The binder covers a largely helical surface of PqqA binding protein 2 from Pseudomonas putida, where nonpolar side chains lie among acidic ones, bordered by loops and the amino terminus.

Target sequence: MNLIDRQQALALGRGLRLDWEPRKACHVLLYAGGIIELNASAGWVLELLDGHSTVATVIDRLAQRFPNVPGLEEDVLAFLEVARAKSWIE

Starting antibody Fv: VH: EVQLVQSGAEVKKPGSSVKVSCKASGGSIFFSSISWVRQAPGQGLEWMGVIYVFFGLTNYAQKFQGRVTITADESTSTAYMELSSLRSEDTAVYYCARRGFFGVYFAYWGQGTLVTVSS VL: NFMLTQPHSVSESPGKTVTISCTRSSGSIRDNAVQWYQQRPGSAPTTVIYEYTKRASGVPDRFSGSIDSSSNSASLTISGLKTEDEADYYCQSHDASSAIFVFGGGTKLTVL

In silico complex, binder last:
């Protein structure tokens, strides 16, 4: 699977969990080897990956939350490509 | 029109680090990505890594993993590339390049920064 | 990971046509879009072609891009060569599985 398919549904990778860290007021990605702190935008994208919503739907929901972000779709697709390469999502 | 202006040339000793800046004028870097590409004298272009500023997410070519750090400061519209443990083979012109809002290609390039590593 | 292979140099006379190839070593040339950049001596690269065939703004229509799946390659064709076209040309694509970008080795075009 080369490019992210907009009709594809994605989820967090096996053994990963998205959580909220109240002390730092940010989302964190928990895995067996440690913790990755996420900025707000990355946390928002990962929250929407439920294994059922398509990538197109995720982009639409983010566009509603962040109106007037030029190139948002391309930024989300780039993010998803990197996250997949890092095995954060599947 | 977006222009990328890089910091000036540097001469460094082996084993030290260098940090090159890339300031965007005519637009913010917040909703884009900044890549760093280098070119050794007489050689081709070599992609080093990228920062997706909106997501705070970086990705690096395996060759540079562990030596390169790419960061951005949204308030000044400036990206940075730091390369550590410098060797003579790191002598090159270092370019920053920015993706256009609606494309996957490097639409805008900085003027380049010559880094010379010599004893 | 894959490599993009270009001829080291090409040359041709003004007014003629030259084609620069870019061959992908593994996976299909169709898997990821190919871009072409021009770099004149002492200058930063500029975009000529993106997404295989699309000209960047301000690029003359004598520059064109194409692909050939049978040879697993993309090509940049410059017709009506001018002395100002003398430059280095790089193809570029990306590897979506590792989310990295790959440049070809570059081609020096000499206009005789």

Numbering is sequential along each chain; binder residues are marked VH or VL, and unmarked residues belong to the target. All structures and binding outcomes are computed from modelled interfaces, not measured.

At the start, CDR-H2 lays VH Y52, F55 and L57 against the helices. CDR-H1 and CDR-H3 meet the stretch from V69 to D75, while CDR-L3 reaches E81 and the amino terminus. Each variant derives from the best design so far, its parent.

## Variant 1

In comparison to the starting design, the binder carrying VH F31->H / VH G56->K / VL D31->Q / VL S98->F shows essentially no change in predicted affinity. VH H31 keeps V69 and adds P70, and VH K56 rests against N39, while both new VL side chains only graze the target. Gains may be offset by losses, including the backbone hydrogen bond from VH F55 to N39. The parent stays.

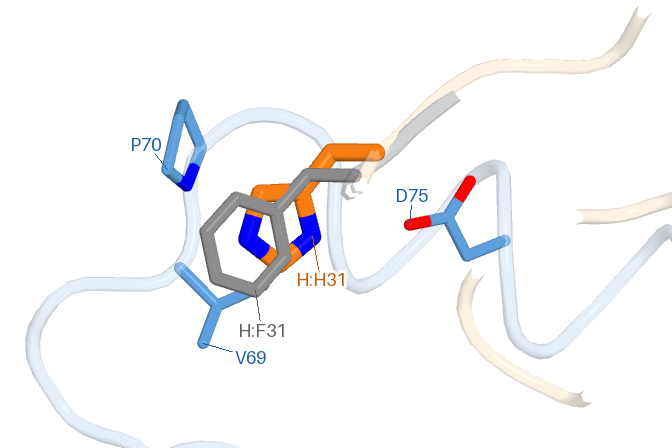
VH F31->H near V69, P70 and D75, with the old side chain gray, the new one orange and target residues blue. The close-ups each come from a single predicted structure, whose polar contacts are dashed; a bond that most other predictions lack is treated as absent in the text.

## Variant 2

Built from the parent, the VH F31->H / VH F54->L / VH V104->H variant is predicted to be the stronger binder. VH H31 still meets V69, and VH L54 preserves the backbone hydrogen bonds to N39 and S41 while reaching F66. VH H104 hydrogen-bonds to E74, which valine only brushed. A polar partner for this carboxylate plausibly helps, although no mutation is isolated. All three are carried forward.

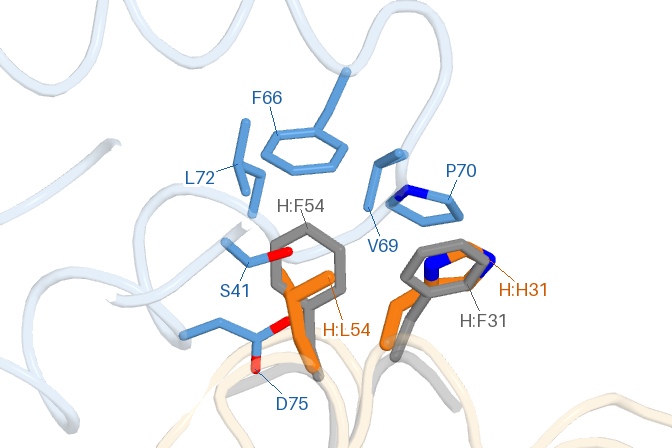
VH F54->L / VH F31->H with S41, F66, V69, P70, L72 and D75.

## Variant 3

Were the binder to take on VH Y52->I / VH F55->H / VL S97->L / VL A99->L, the predicted result would be a large loss of binding. The variant cannot be placed reliably, so its contacts are unknown. In the parent, VH F55 sits among A42, V45, V76 and F79, a nonpolar setting that may suit histidine poorly, but the other mutations could also contribute. The parent is retained.

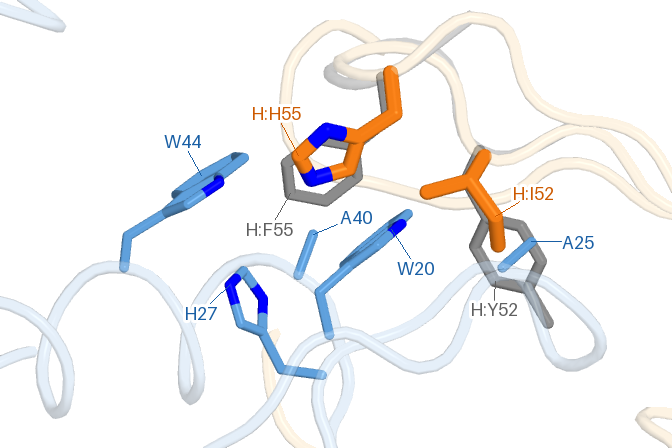
VH F55->H / VH Y52->I, with the parent overlaid on the variant's pose, near W20, A25, H27, A40 and W44.

## Variant 4

Compared with the parent, the binder carrying VH S32->H shows about the same computed affinity. Neither serine nor histidine touches the target consistently, which may explain the tolerance. CDR-H3 gains contacts with P70 and E74 without evident benefit, and the mutation is not kept.

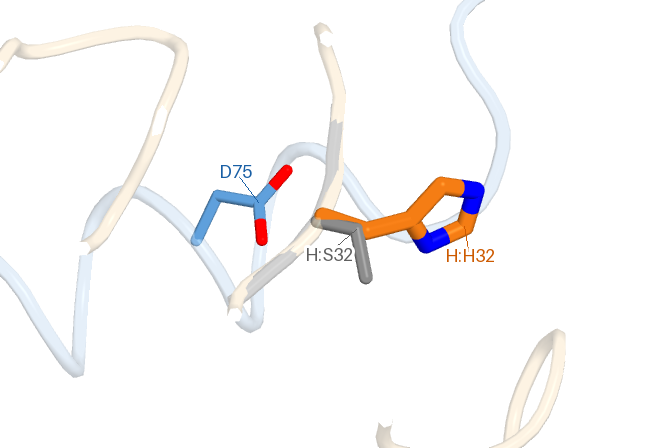
VH S32->H shown with D75.

## Variant 5

The VH F102->K variant is modelled as neither stronger nor weaker than its parent. Phenylalanine skims G71 and E74, and lysine only skims E74. The opposite charges form no salt bridge, so proximity to an acid seems insufficient. The parent stands.

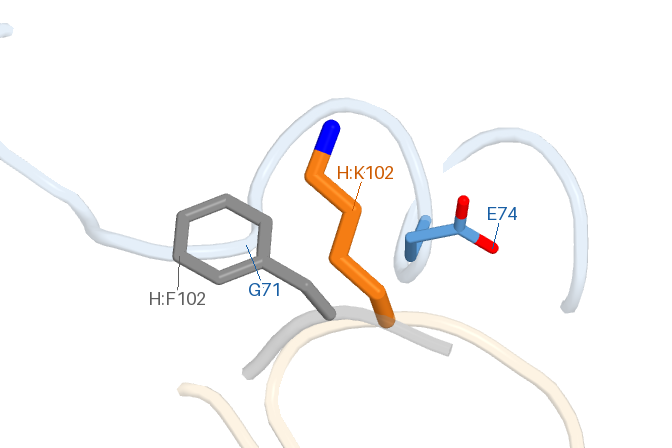
VH F102->K beside G71 and E74.

## Variant 6

Adopting VH G100->A / VH F101->E / VH F102->K / VL H94->F would leave predicted binding much as it is. VH A100 has no lasting contact, VH E101 gives up the packing against P70, and VH K102 lies against E74. VL F94 exchanges a hydrogen bond to E81 for contact with L3, and the VH R99 salt bridge moves from D75 to E74. These trades appear to balance, and none is retained.

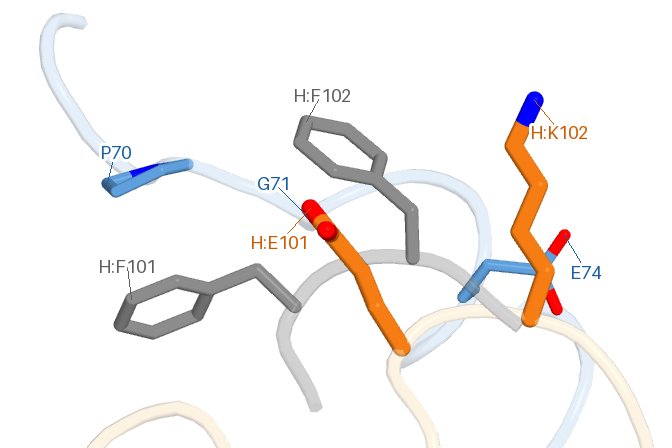
VH F101->E / VH F102->K near P70, G71 and E74.

## Variant 7

In comparison to the parent, the binder carrying VL H94->F alone shows no appreciable change in predicted affinity. The phenyl ring again meets L3 and cannot hydrogen-bond to E81. VH H104 now supplies such a bond, perhaps compensating. The parent is unchanged.

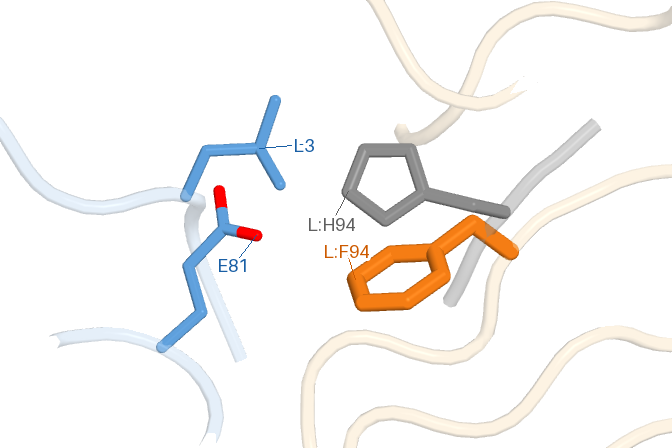
VL H94->F with L3 and E81.

## Variant 8

The VH F55->V / VH G103->R / VL H94->N / VL A96->L variant is predicted to bind far more weakly than the parent. No trustworthy pose emerges. Valine may be too short for the site VH F55 fills, and leucine may crowd the place where VL A96 meets N2 and L3, but these causes cannot be separated. The set is dropped.

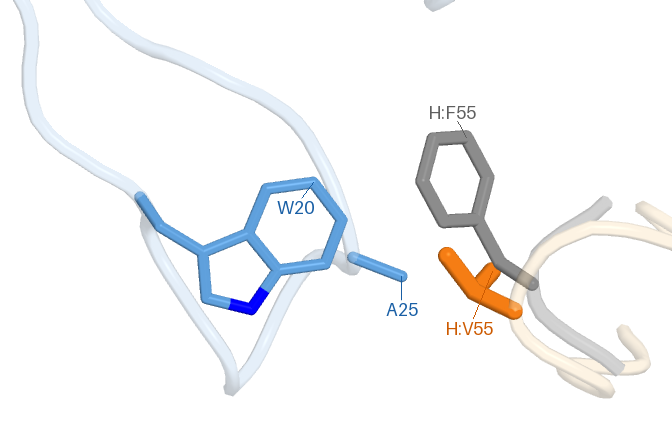
VH F55->V, with the parent superimposed on the variant's pose, near W20 and A25.

## Variant 9

Were the binder to take on VH L54->M, the expected result would be little change in binding. Methionine keeps the backbone hydrogen bonds to N39 and S41, retains contact with F66 and adds L72. Since main-chain bonds require no particular side chain, either nonpolar residue seems adequate. Leucine remains.

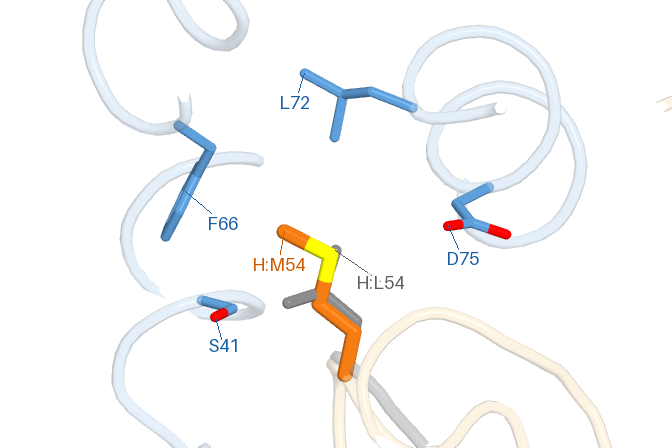
VH L54->M among S41, F66, L72 and D75.

## Variant 10

Relative to the parent, the binder carrying VH S33->I / VH G56->D / VH F101->E / VL H94->F shows a slight gain in predicted affinity. VH I33 just reaches A78, VH D56 stays marginal at N39, and VH E101 lets go of P70. VL F94 lies against L3 and E81, losing histidine's hydrogen bond. Elsewhere, VH H31 bonds to D75 and VH Y52 to E81, while contacts with V45, F66 and V69 lapse.

The new bonds may explain the small advantage. VL H94->F is neutral alone, and the credit cannot be assigned to one mutation. All four enter the new parent.

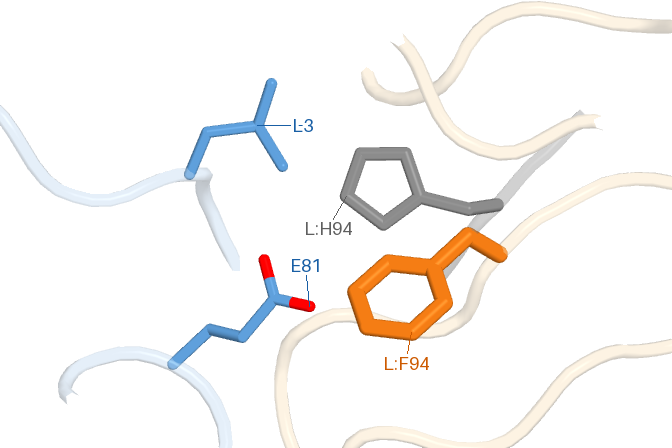
VL H94->F beside L3 and E81.

## Variant 11

Built from this parent, the VH L54->N / VH F55->Y / VH T58->D / VH E101->H variant is the weaker binder by prediction. VH N54 and VH Y55 both add hydrogen bonds to D75, whereas VH H31 loses its own. VH D58 preserves the backbone bond to K86, and VH H101 remains peripheral. Removing water from the new polar groups may cost more than their bonds return. The parent is kept.

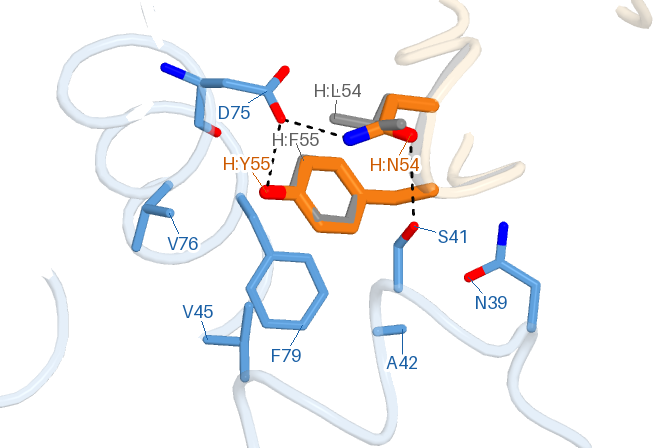
VH F55->Y / VH L54->N with N39, S41, A42, V45, D75, V76 and F79.

## Variant 12

Taking on VH H31->R / VH Y52->H / VH D56->T / VH N59->F would bring a large predicted loss of binding. In the parent, VH H31 bonds to D75, VH Y52 covers A78 and V82, and the other two positions touch only lightly. The variant's placement is too uncertain for contacts to explain the loss, and it is set aside.

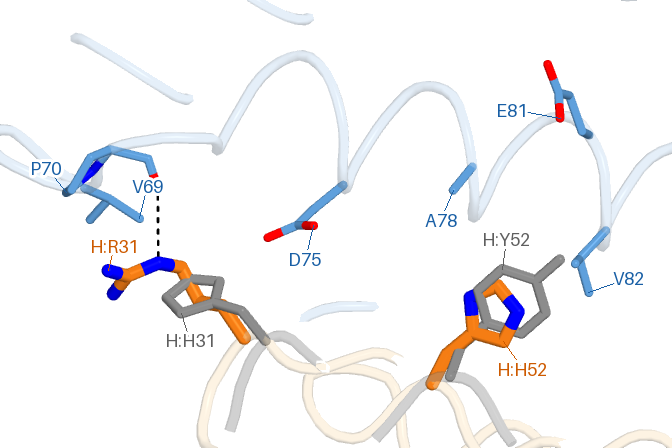
VH H31->R / VH Y52->H with V69, P70, D75, A78, E81 and V82.

## Variant 13

Compared with the parent, the binder carrying VH H31->L / VH Y52->M / VH L57->Y / VH T58->D shows a steep fall in computed affinity. Its binding geometry is unresolved. VH L57 ordinarily nestles among F79, V82, K86 and W88, where tyrosine might be too bulky, and VH L31 cannot reproduce histidine's bond to D75. Neither explanation is tested separately. The parent stays.

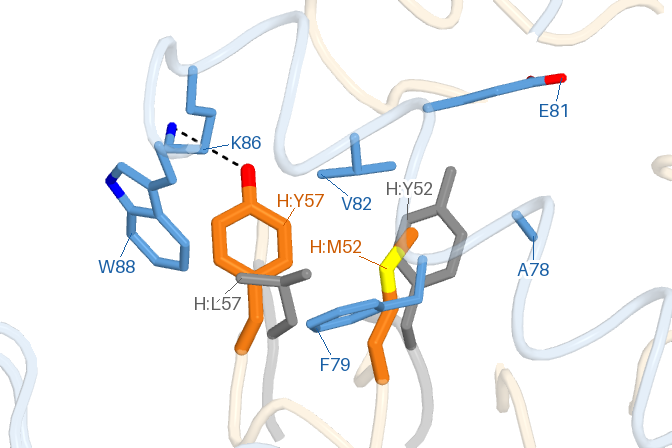
VH L57->Y / VH Y52->M with A78, F79, E81, V82, K86 and W88.

## Variant 14

The VH Y52->F / VH F55->H / VH T58->Y / VL D31->Y variant is modelled as a much weaker binder than the parent. It has no dependable pose. As in variant 3, histidine replaces the phenyl ring that meets A42 and F79, which suggests, without proving, that VH position 55 resists polarity. Nothing is carried forward.

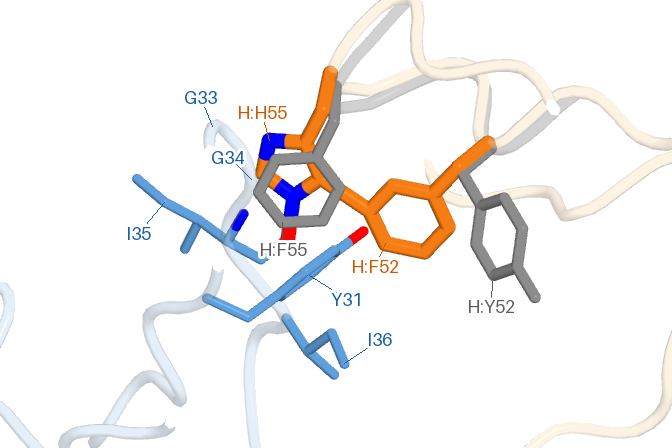
VH F55->H / VH Y52->F, with the parent overlaid on the variant's pose, near Y31, G33, G34, I35 and I36.

## Variant 15

Were the binder to take on VH Y52->V, the predicted result would be an improvement in binding. Valine gives up tyrosine's contact with V82 and hydrogen bond to E81, and sits against D75 and A78. VH H31 also loses its bond to D75, but VH I33 settles onto A78 and VH F55 regains V45 and V76. The smaller side chain probably lets its neighbours seat more closely. Here the gain belongs to a single mutation, which is kept.

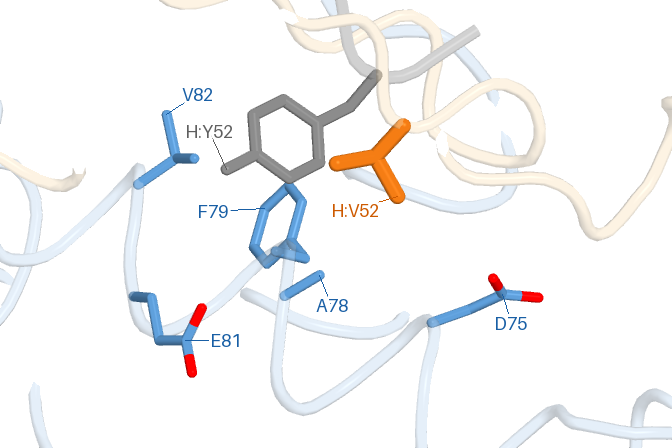
VH Y52->V with D75, A78, F79, E81 and V82.

## The resulting interface

Variant 15 is the best design overall, predicted to bind far better than the start. It carries VH F31->H / VH S33->I / VH Y52->V / VH F54->L / VH G56->D / VH F101->E / VH V104->H / VL H94->F, and its interface is modelled with confidence.

Final sequence: VH: EVQLVQSGAEVKKPGSSVKVSCKASGGSIFHSIISWVRQAPGQGLEWMGVIVVLFDLTNYAQKFQGRVTITADESTSTAYMELSSLRSEDTAVYYCARRGEFGHYFAYWGQGTLVTVSS VL: NFMLTQPHSVSESPGKTVTISCTRSSGSIRDNAVQWYQQRPGSAPTTVIYEYTKRASGVPDRFSGSIDSSSNSASLTISGLKTEDEADYYCQSFDASSAIFVFGGGTKLTVL

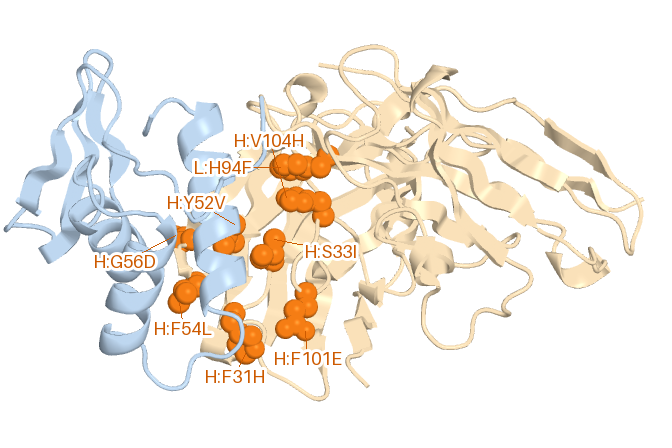
The whole final complex, with the target pale blue, the binder pale orange and side chains that differ from the start as orange spheres.

The predictions favor a nonpolar CDR-H2 core: phenylalanine at VH 55 among A42, V45, V76 and F79, leucine at VH 57 against V82 and W88, and compact valine at VH 52 beside VH I33 on A78. Leucine or methionine serves at VH 54, and the backbones of VH 54 and 58 fasten the loop to N39 and K86. Around this core, VH R99 and VH H104 provide polar partners for E81, while VL F94 covers L3. VH 32, VH 102 and VL 94 each tolerate the single substitution tried.

The predictions disfavor smaller or more polar residues at VH 55 and tyrosine at VH 57, although these occur only alongside other mutations. The same caveat covers isoleucine, histidine, methionine and phenylalanine at VH 52. At the centre of this surface, they favor close nonpolar fit over additional hydrogen bonds.